Tuning a minibinder against a Castellaniella antitoxin

The starting design is a 64-residue minibinder that lays its second and third helices, and the loop between them, against its target. That target is an antitoxin Xre/MbcA/ParS toxin-binding domain-containing protein from Castellaniella, or possibly one domain of it. Every structure and binding outcome here is computed, not measured.

Target sequence: MNEYMALESVDIIDVVRMGVPALAIDDLARGMGVPSARLITWMGWPVAAIERKIRARSALSKAAGGQVFLLIQLISQIQQMVNESGNPDGFDAAAWLGNWLTELNPALGCVSPGEYMDTAAGFSLLSDTLARMQSGAYV

Starting design: SEMEEIRAEVDRFVDGDPDPEEARIRFFRILIRLAGYLAHNPEAQRLLRRALRALKEVIRRASR

Folding the sequences together gives this model.
């Protein structure tokens, strides 16, 4: 399974340019089983400002929209890992990620992984951490 | 089944006539529901491409 399962880079650019709705944060948080405010805080955004955008049904900034895509890509990566290394039946990648982001992680120096979602480099660290876990780290 | 529900949602989206704001919201709901399937499900990949094409058409029409 190749890592470009969903969208080519050009399509991602087009979607970000068209405007990522702030409501996507509520929808992602629901699937992940975490409070929306927690997800907003993890992304490094002012909670009140994002909550206003959600109520107004308005779009995120291009930078914030890009972070939403990185989160969606992380969900897809996790599903691919389970397909390759585990039993995919009944597996909910979004819910698993929400729990994983919350718990202290020894591989990250006992820091909650959600704290790294405020930058693209942080998302890269999370992706690398998950990839390192694939060979038997179902802890 | 979840995939059957997502397929029905994509069908309603493609056949509908939402304004651009609503189209973006509905597209992302579809994308988020599909995210866990995209790595391994060709139907999910096809549904996403259909939804993306429909979104692009809505945005293009509204930008005149």
């Amino acid at each position: 399974m190749n890592e470009y399962m969903a969208l080519e880079s050009v399509d991602i650019i087009d979607v970000v340019r068209m405007g990522v709705p702030a409501l996507a944060i509520d929808d992602l948080a629901r699937g992940m089983g975490v409070p929306s405010a927690r997800l907003i805080t993890w992304m490094g955004w002012p909670v009140a400002a994002i909550e206003r955008k959600i109520r107004a049904r308005s779009a995120l900034s291009k930078a914030a929209g890009g972070q939403v895509f990185l989160l969606i890509q992380l969900i897809s990566q996790i599903q691919q890992m389970v397909n390759e290394s585990g039993n995919p039946d009944g597996f909910d990648a979004a819910a698993w990620l929400g729990n994983w982001l919350t718990e202290l992680n020894p591989a990250l120096g006992c820091v909650s992984p959600g704290e790294y979602m405020d930058t693209a480099a942080g998302f890269s660290l999370l992706s690398d951490t998950l990839a390192r876990m694939q060979s038997g780290a179902y802890v | 089944s979840e995939m059957e529900e997502i397929r029905a949602e994509v069908d309603r989206f493609v056949d509908g006539d939402p304004d651009p704001e609503e189209a973006r919201i509905r597209f992302f709901r579809i994308l988020i529901r599909l995210a866990g399937y995209l790595a391994h499900n060709p139907e999910a990949q096809r549904l996403l491409r259909r939804a993306l094409r429909a979104l692009k058409e809505v945005i293009r029409r509204a930008s005149r």

The binder's second helix covers a largely nonpolar patch that includes target Val15, Pro21, Phe69 and Ile72, with salt bridges to target Asp27 and Arg57. The loop reaches target Gln80 and Asn83, and the third helix runs past target Leu7, Asp11, Asp14 and Met18. Each step makes substitutions in the running best binder, beginning with this one.

What happens on changing phenylalanine 28 to valine and histidine 40 to tyrosine? The result is a poorer predicted binder, so the starting design stays. In the second helix, Phe28 spans target Val15, Val20, Pro21, Ala24 and Phe69, while valine reaches only Pro21. The loop's new tyrosine adds target Gln79, but the two effects cannot be separated.

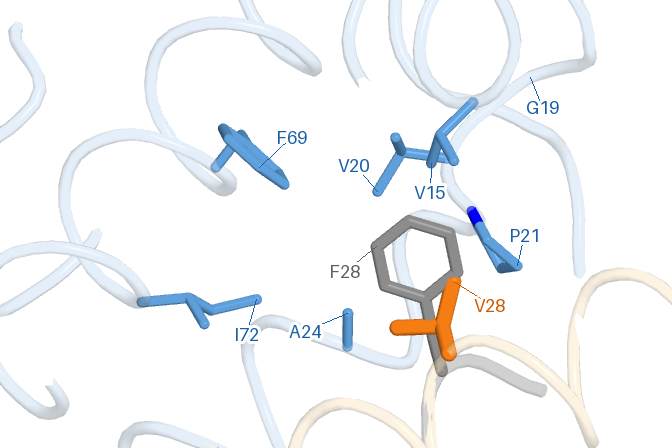
Phenylalanine 28 to valine near target Val15, Pro21 and Phe69, with the old side chain gray, the new one orange and target residues blue. Throughout, dashed lines are the polar contacts of just the one model drawn; the text counts only contacts that most of the models share.

How about phenylalanine 27 to leucine with isoleucine 32 to glutamate? This scores far below the running best and cannot be placed reliably on the target. The original second-helix residues rest on target Val15 (Phe27) and Ala24 and Leu28 (Ile32). Glutamate plausibly suffers on that nonpolar surface, close to the target's acidic Asp27.

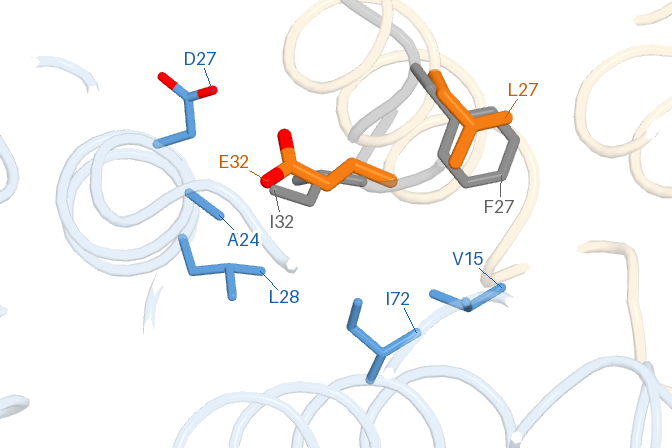
Isoleucine 32 to glutamate and phenylalanine 27 to leucine, near target Val15, Ala24, Asp27 and Leu28.

What comes of arginine 24 to alanine and phenylalanine 28 to leucine? The pair is predicted to impair binding severely. Both shorten second-helix side chains, one lying against target Gly19 and the other across the patch around target Val15. With no dependable model of the complex, the cause stays open.

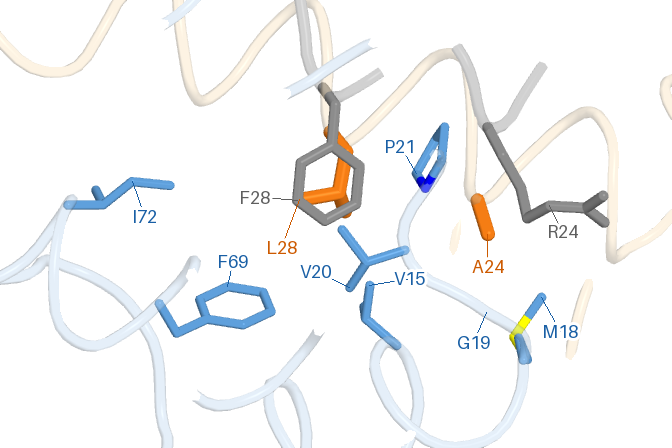
Phenylalanine 28 to leucine and arginine 24 to alanine, near target Val15, Gly19 and Pro21.

What about glycine 36 to proline and leucine 48 to phenylalanine? This is a better predicted binder and becomes the running best. In the loop, proline settles against target Gln79, which glycine only grazes, and may stiffen the backbone. In the third helix, the larger Phe48 keeps target Leu7 and extends to Asp11.

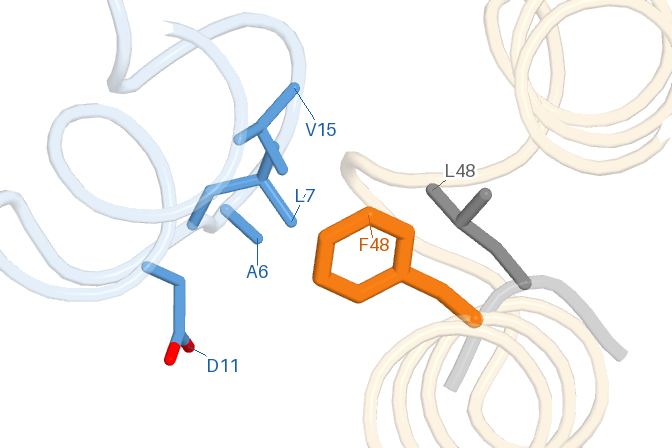
Leucine 48 to phenylalanine, near target Leu7, Asp11 and Val15.

How does the design take glutamate 21 to phenylalanine and phenylalanine 48 to methionine? It is expected to be a much weaker binder. Early in the second helix, Phe21 touches target Pro21, Leu23 and Arg57 but gives up the salt bridge to that arginine. Met48 holds target Leu7 and loses Asp11, so a flexible chain may fill this spot less well than a ring.

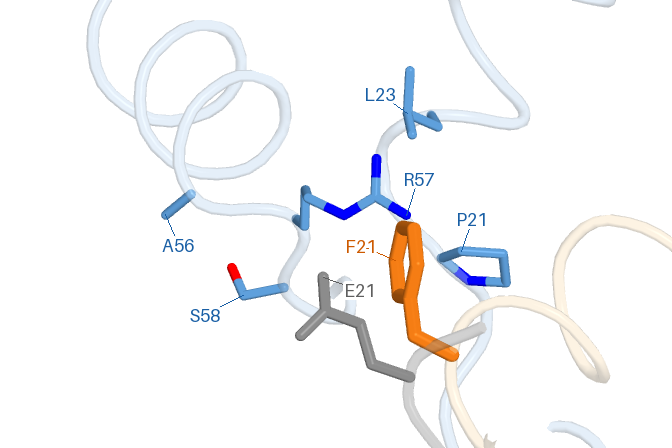
Glutamate 21 to phenylalanine, near target Pro21, Leu23 and Arg57.

What follows from proline 36 to glycine and phenylalanine 48 to alanine? The variant scores below the running best. Gly36 only brushes target Ile75 and Gln79, and Ala48 has no lasting contact where the ring met target Leu7 and Asp11. Lost packing is the likely explanation.

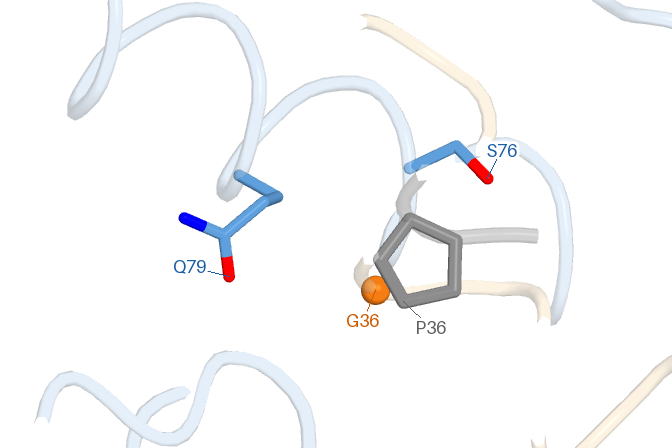
Proline 36 to glycine, near target Ser76 and Gln79.

What do phenylalanine 28 to alanine, histidine 40 to phenylalanine and isoleucine 59 to lysine do together? They are predicted to improve binding, and all are carried forward. Phe40 trades a hydrogen bond to target Gln80 for broader packing across Gln79, Gln80 and Asn83. In the third helix, Lys59 touches target Met18 as isoleucine did. Ala28 keeps only target Pro21, just as valine did earlier, so losing the ring's contacts need not be costly overall.

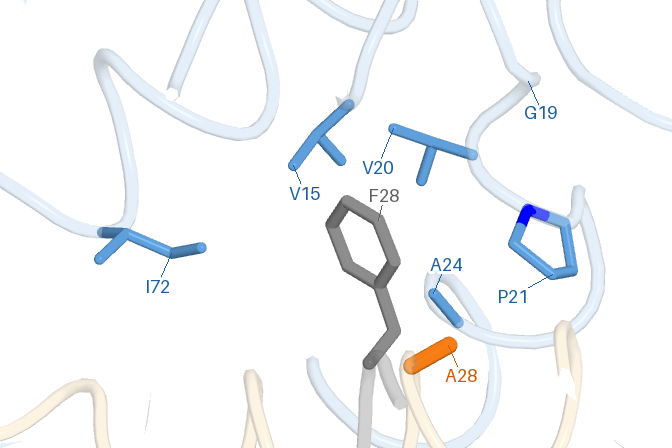
Phenylalanine 28 to alanine, near target Val15, Pro21 and Ile72.

And glutamate 21 to tyrosine, leucine 38 to histidine and leucine 52 to asparagine? This is a far poorer predicted binder, and it shifts on the target. Loop residue 38 loses its backbone hydrogen bond to target Ser76. In the third helix, polar Asn52 largely abandons leucine's packing against target Asp11 and Val15. Position 21 hardly reaches target Arg57 either way, which points toward the other substitutions.

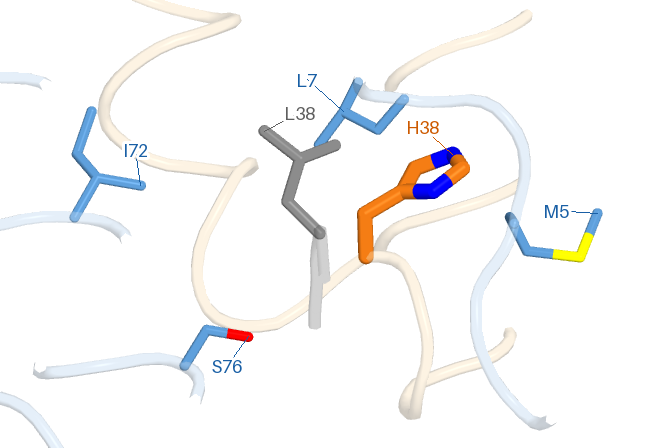
Leucine 38 to histidine, near target Leu7, Ile72 and Ser76.

What is the effect of tyrosine 37 to histidine and glutamine 45 to isoleucine? The design scores about level with the running best, which stays. In the loop, His37 lets go of target Gln79, while Ile45 in the third helix adds target Leu7 to its contact with Ala6. Gains and losses may simply cancel.

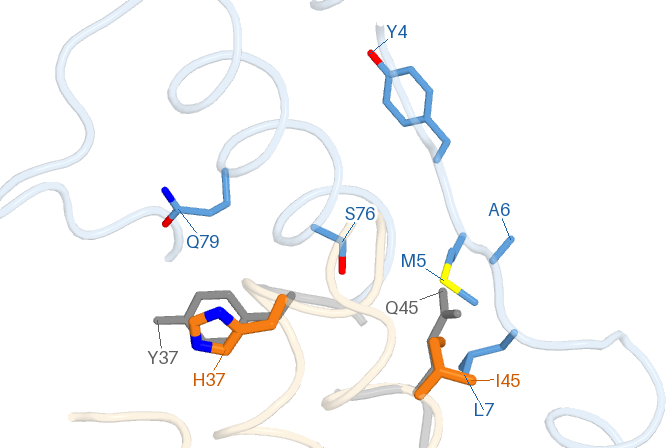
Glutamine 45 to isoleucine and tyrosine 37 to histidine, near target Ala6, Leu7 and Gln79.

How do arginine 24 to histidine and alanine 39 to glycine fare? The result is expected to be a stronger binder and takes over as the running best. Where Arg24 touches only target Pro21, His24 also meets Met18 and Gly19 and hydrogen-bonds to the Gly19 backbone. Loop position 39 keeps its backbone bond to target Ser76, and binder Arg29 gains a salt bridge to target Asp27. Histidine looks the likelier contributor, though it is not tested alone.

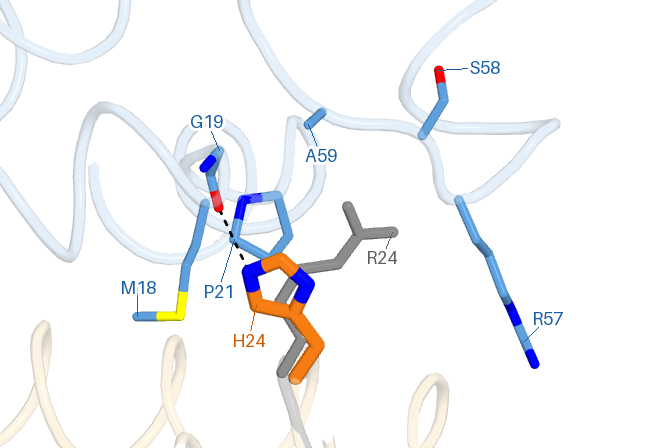
Arginine 24 to histidine, near target Met18, Gly19 and Pro21.

What about proline 20 to alanine, leucine 52 to phenylalanine and leucine 55 to tyrosine? Predicted binding is essentially unchanged, and none is kept. Position 20, in the second helix, stays clear of the target. In the third, Phe52 retains target Val15 and swaps Asp11 for Asp14 and Met18, while Tyr55 adds target Pro21 to Met18. This face appears to have room for rings.

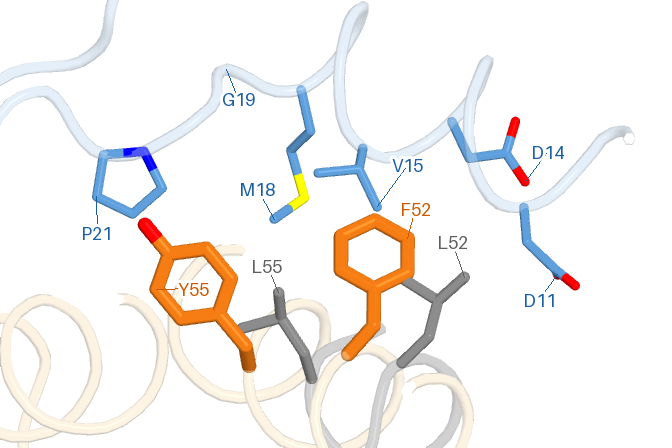
Leucine 52 to phenylalanine and leucine 55 to tyrosine, near target Asp14, Val15, Met18 and Pro21.

What happens with glutamate 21 to tyrosine and alanine 35 to lysine? The design scores far below the running best, with no trustworthy bound arrangement. Glu21 is peripheral, but Ala35, ending the second helix, sits against target Ile72 and bonds through its backbone to target Ser76. A long, charged lysine probably cannot fit such a close approach.

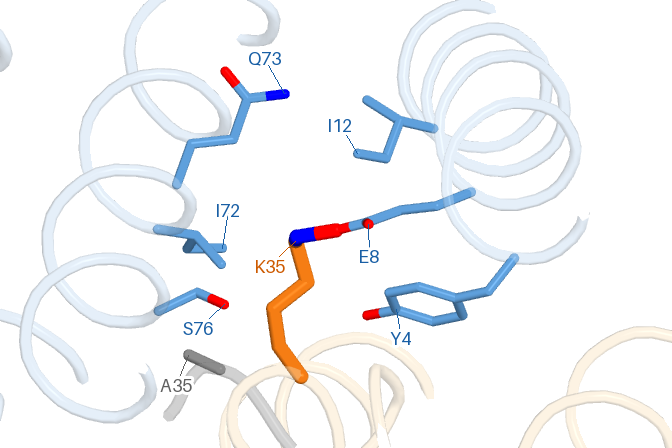
Alanine 35 to lysine, near target Ile72, Gln73 and Ser76.

Where do proline 36 to glycine and glycine 39 to alanine lead? They give a poorer predicted binder. Proline's packing against target Ile75 and Gln79 fades to a light touch, and neighbouring binder Tyr37 loses Gln79 too. Ala39 preserves the backbone bond to target Ser76, so the contacts suggest that proline is the greater loss.

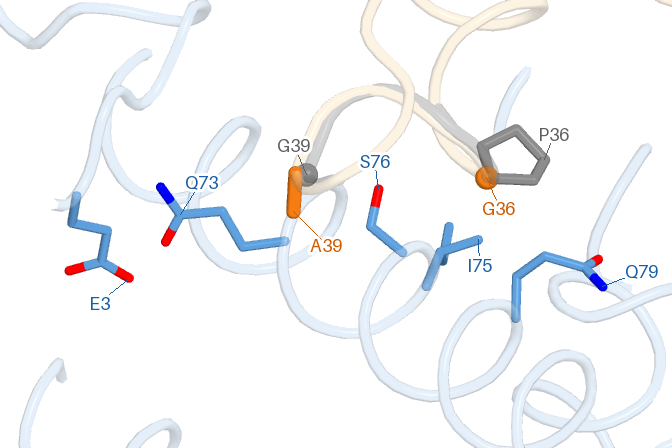
Proline 36 to glycine and glycine 39 to alanine, near target Ile75, Ser76 and Gln79.

How about phenylalanine 48 to tryptophan and lysine 56 to arginine? This step is predicted to impair binding greatly. Phe48 lies across target Leu7, Asp11 and Val15, whereas tryptophan keeps only Asp11, perhaps because it is too bulky to seat. Further along the third helix, Arg56 forms salt bridges with target Asp11 and Asp14 but lacks lysine's packing against Asp14 and Met18. Extra charge pairing does not rescue the design.

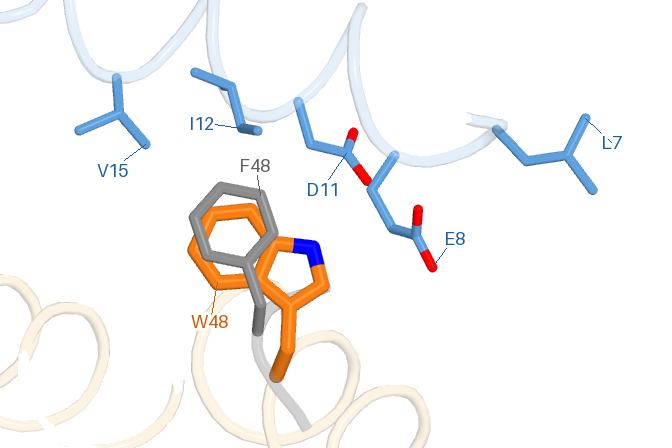
Phenylalanine 48 to tryptophan, near target Leu7, Asp11 and Val15.

What comes of histidine 24 to arginine and phenylalanine 40 to arginine? The variant is expected to be a weaker binder. Arg24 still touches target Gly19 but loses the hydrogen bond, along with target Met18 and Pro21. Arg40 finds a salt bridge to target Glu84 while leaving Gln79. Compact rings may suit both sites better than long, mobile chains.

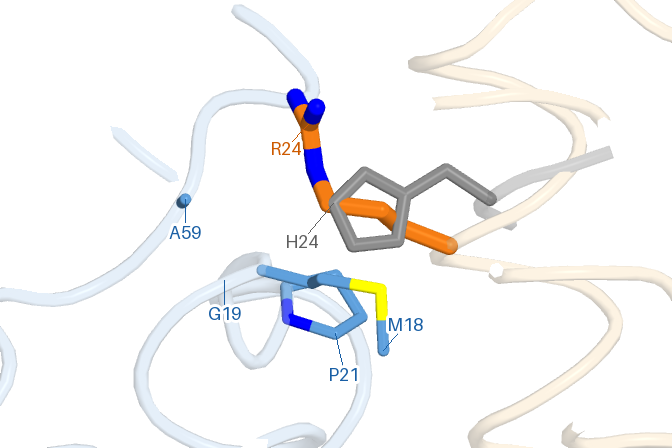
Histidine 24 to arginine, near target Met18, Gly19 and Pro21.

What do isoleucine 25 to leucine, arginine 29 to leucine and glutamine 45 to leucine produce? They make a much poorer predicted binder. Leu25, in the second helix, retains target Leu23 and Arg57, and Leu45 retains target Leu7. The clearest difference is that Leu29 cannot replace arginine's salt bridge to target Asp27, making that pairing the leading suspect.

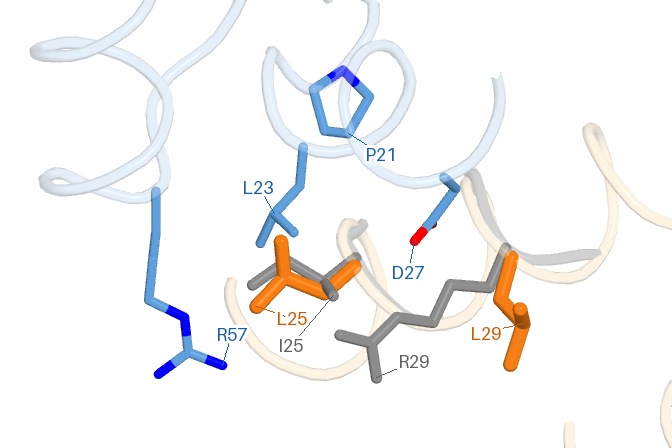
Isoleucine 25 to leucine and arginine 29 to leucine, near target Leu23, Asp27 and Arg57.

And histidine 24 to asparagine with proline 36 to arginine? The pair scores roughly the same as the running best and is not adopted. Asn24 keeps only target Pro21. Arg36 leaves target Ile75 and Gln79 for Gly31 and Ala94 and forms a salt bridge with target Asp92, which may offset the losses.

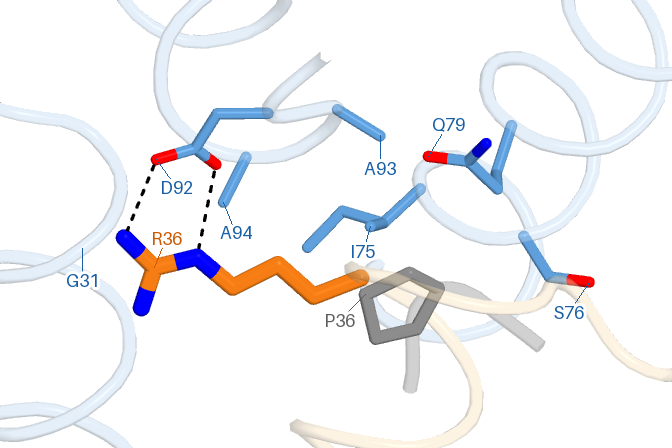
Proline 36 to arginine, near target Gly31, Gln79, Asp92 and Ala94.

How does the design respond to phenylalanine 27 to leucine and leucine 38 to valine? The substitutions are predicted to impair binding. Leu27 falls away from target Val15, and Val38 meets target Glu8 in place of Leu7 and Ile72, losing the backbone bond to Ser76. The binder shifts and its His24 loses its packing, suggesting that the larger side chains help hold the orientation.

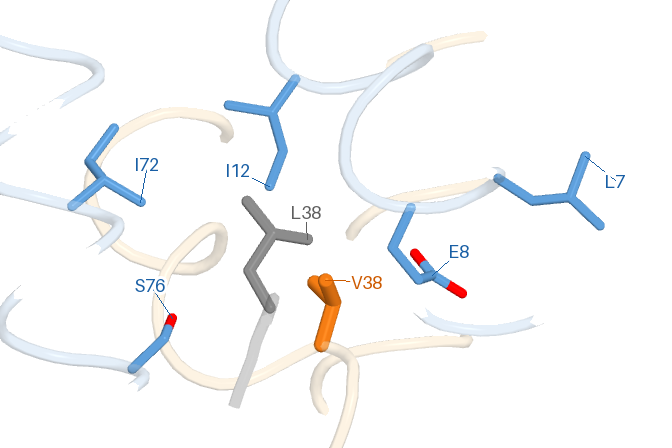
Leucine 38 to valine, near target Leu7, Glu8, Ile72 and Ser76.

What follows from glutamate 21 to arginine and proline 36 to aspartate? The design scores below the running best. Arg21 loses even glutamate's faint contact with target Arg57. Asp36 still touches target Gln79 but gives up Ile75 and brings a negative charge close to target Asp92, where repulsion is likely.

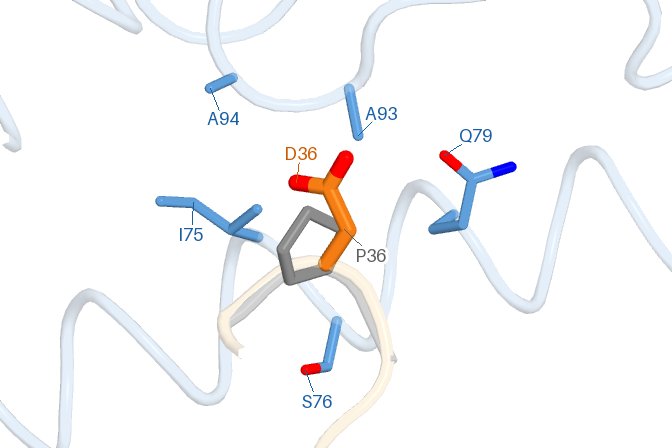
Proline 36 to aspartate, near target Ile75, Ser76 and Gln79.

The overall best is the design from the tenth step, a far better predicted binder than the start. It differs from the start by His24, Ala28, Pro36, Gly39, Phe40, Phe48 and Lys59, and its interface is modelled with confidence.

Final design: SEMEEIRAEVDRFVDGDPDPEEAHIRFARILIRLAPYLGFNPEAQRLFRRALRALKEVKRRASR

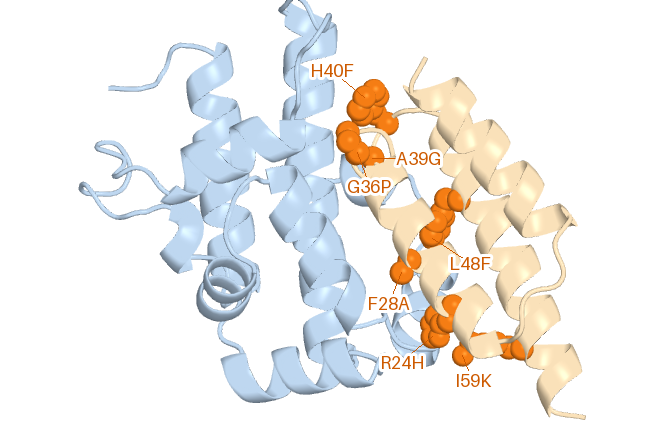
The final complex, with the target pale blue, the binder pale orange and side chains that differ from the start as orange spheres.

Because substitutions always arrive in groups, the preferences of single positions are inferences. On the binder's second helix, the predictions favor histidine at 24 against the target's Gly19 backbone, and arginine at 29 opposite target Asp27. Nonpolar Ile25, Phe27, Leu31 and Ile32 supply the packing, alanine suffices at 28, and a small residue seems best at 35.

In the loop, the predictions favor backbone hydrogen bonds to target Ser76, with Pro36, Leu38, Gly39 and Phe40 fitting along the target helix from Ile72 to Gln80. On the third helix they favor phenylalanine at 48 across target Leu7, Asp11 and Val15, leucine or aromatic side chains at 52 and 55, and lysine at 56, which both pairs with target Asp14 and leans on target Met18.

The predictions argue against charge at binder positions 32 and 35, an acid or glycine at 36, shorter side chains at 27 and 38, a small polar residue at 52, and either shrinking or enlarging Phe48. Overall, they favor close, well-sized packing, with charges placed where the target offers an opposite one.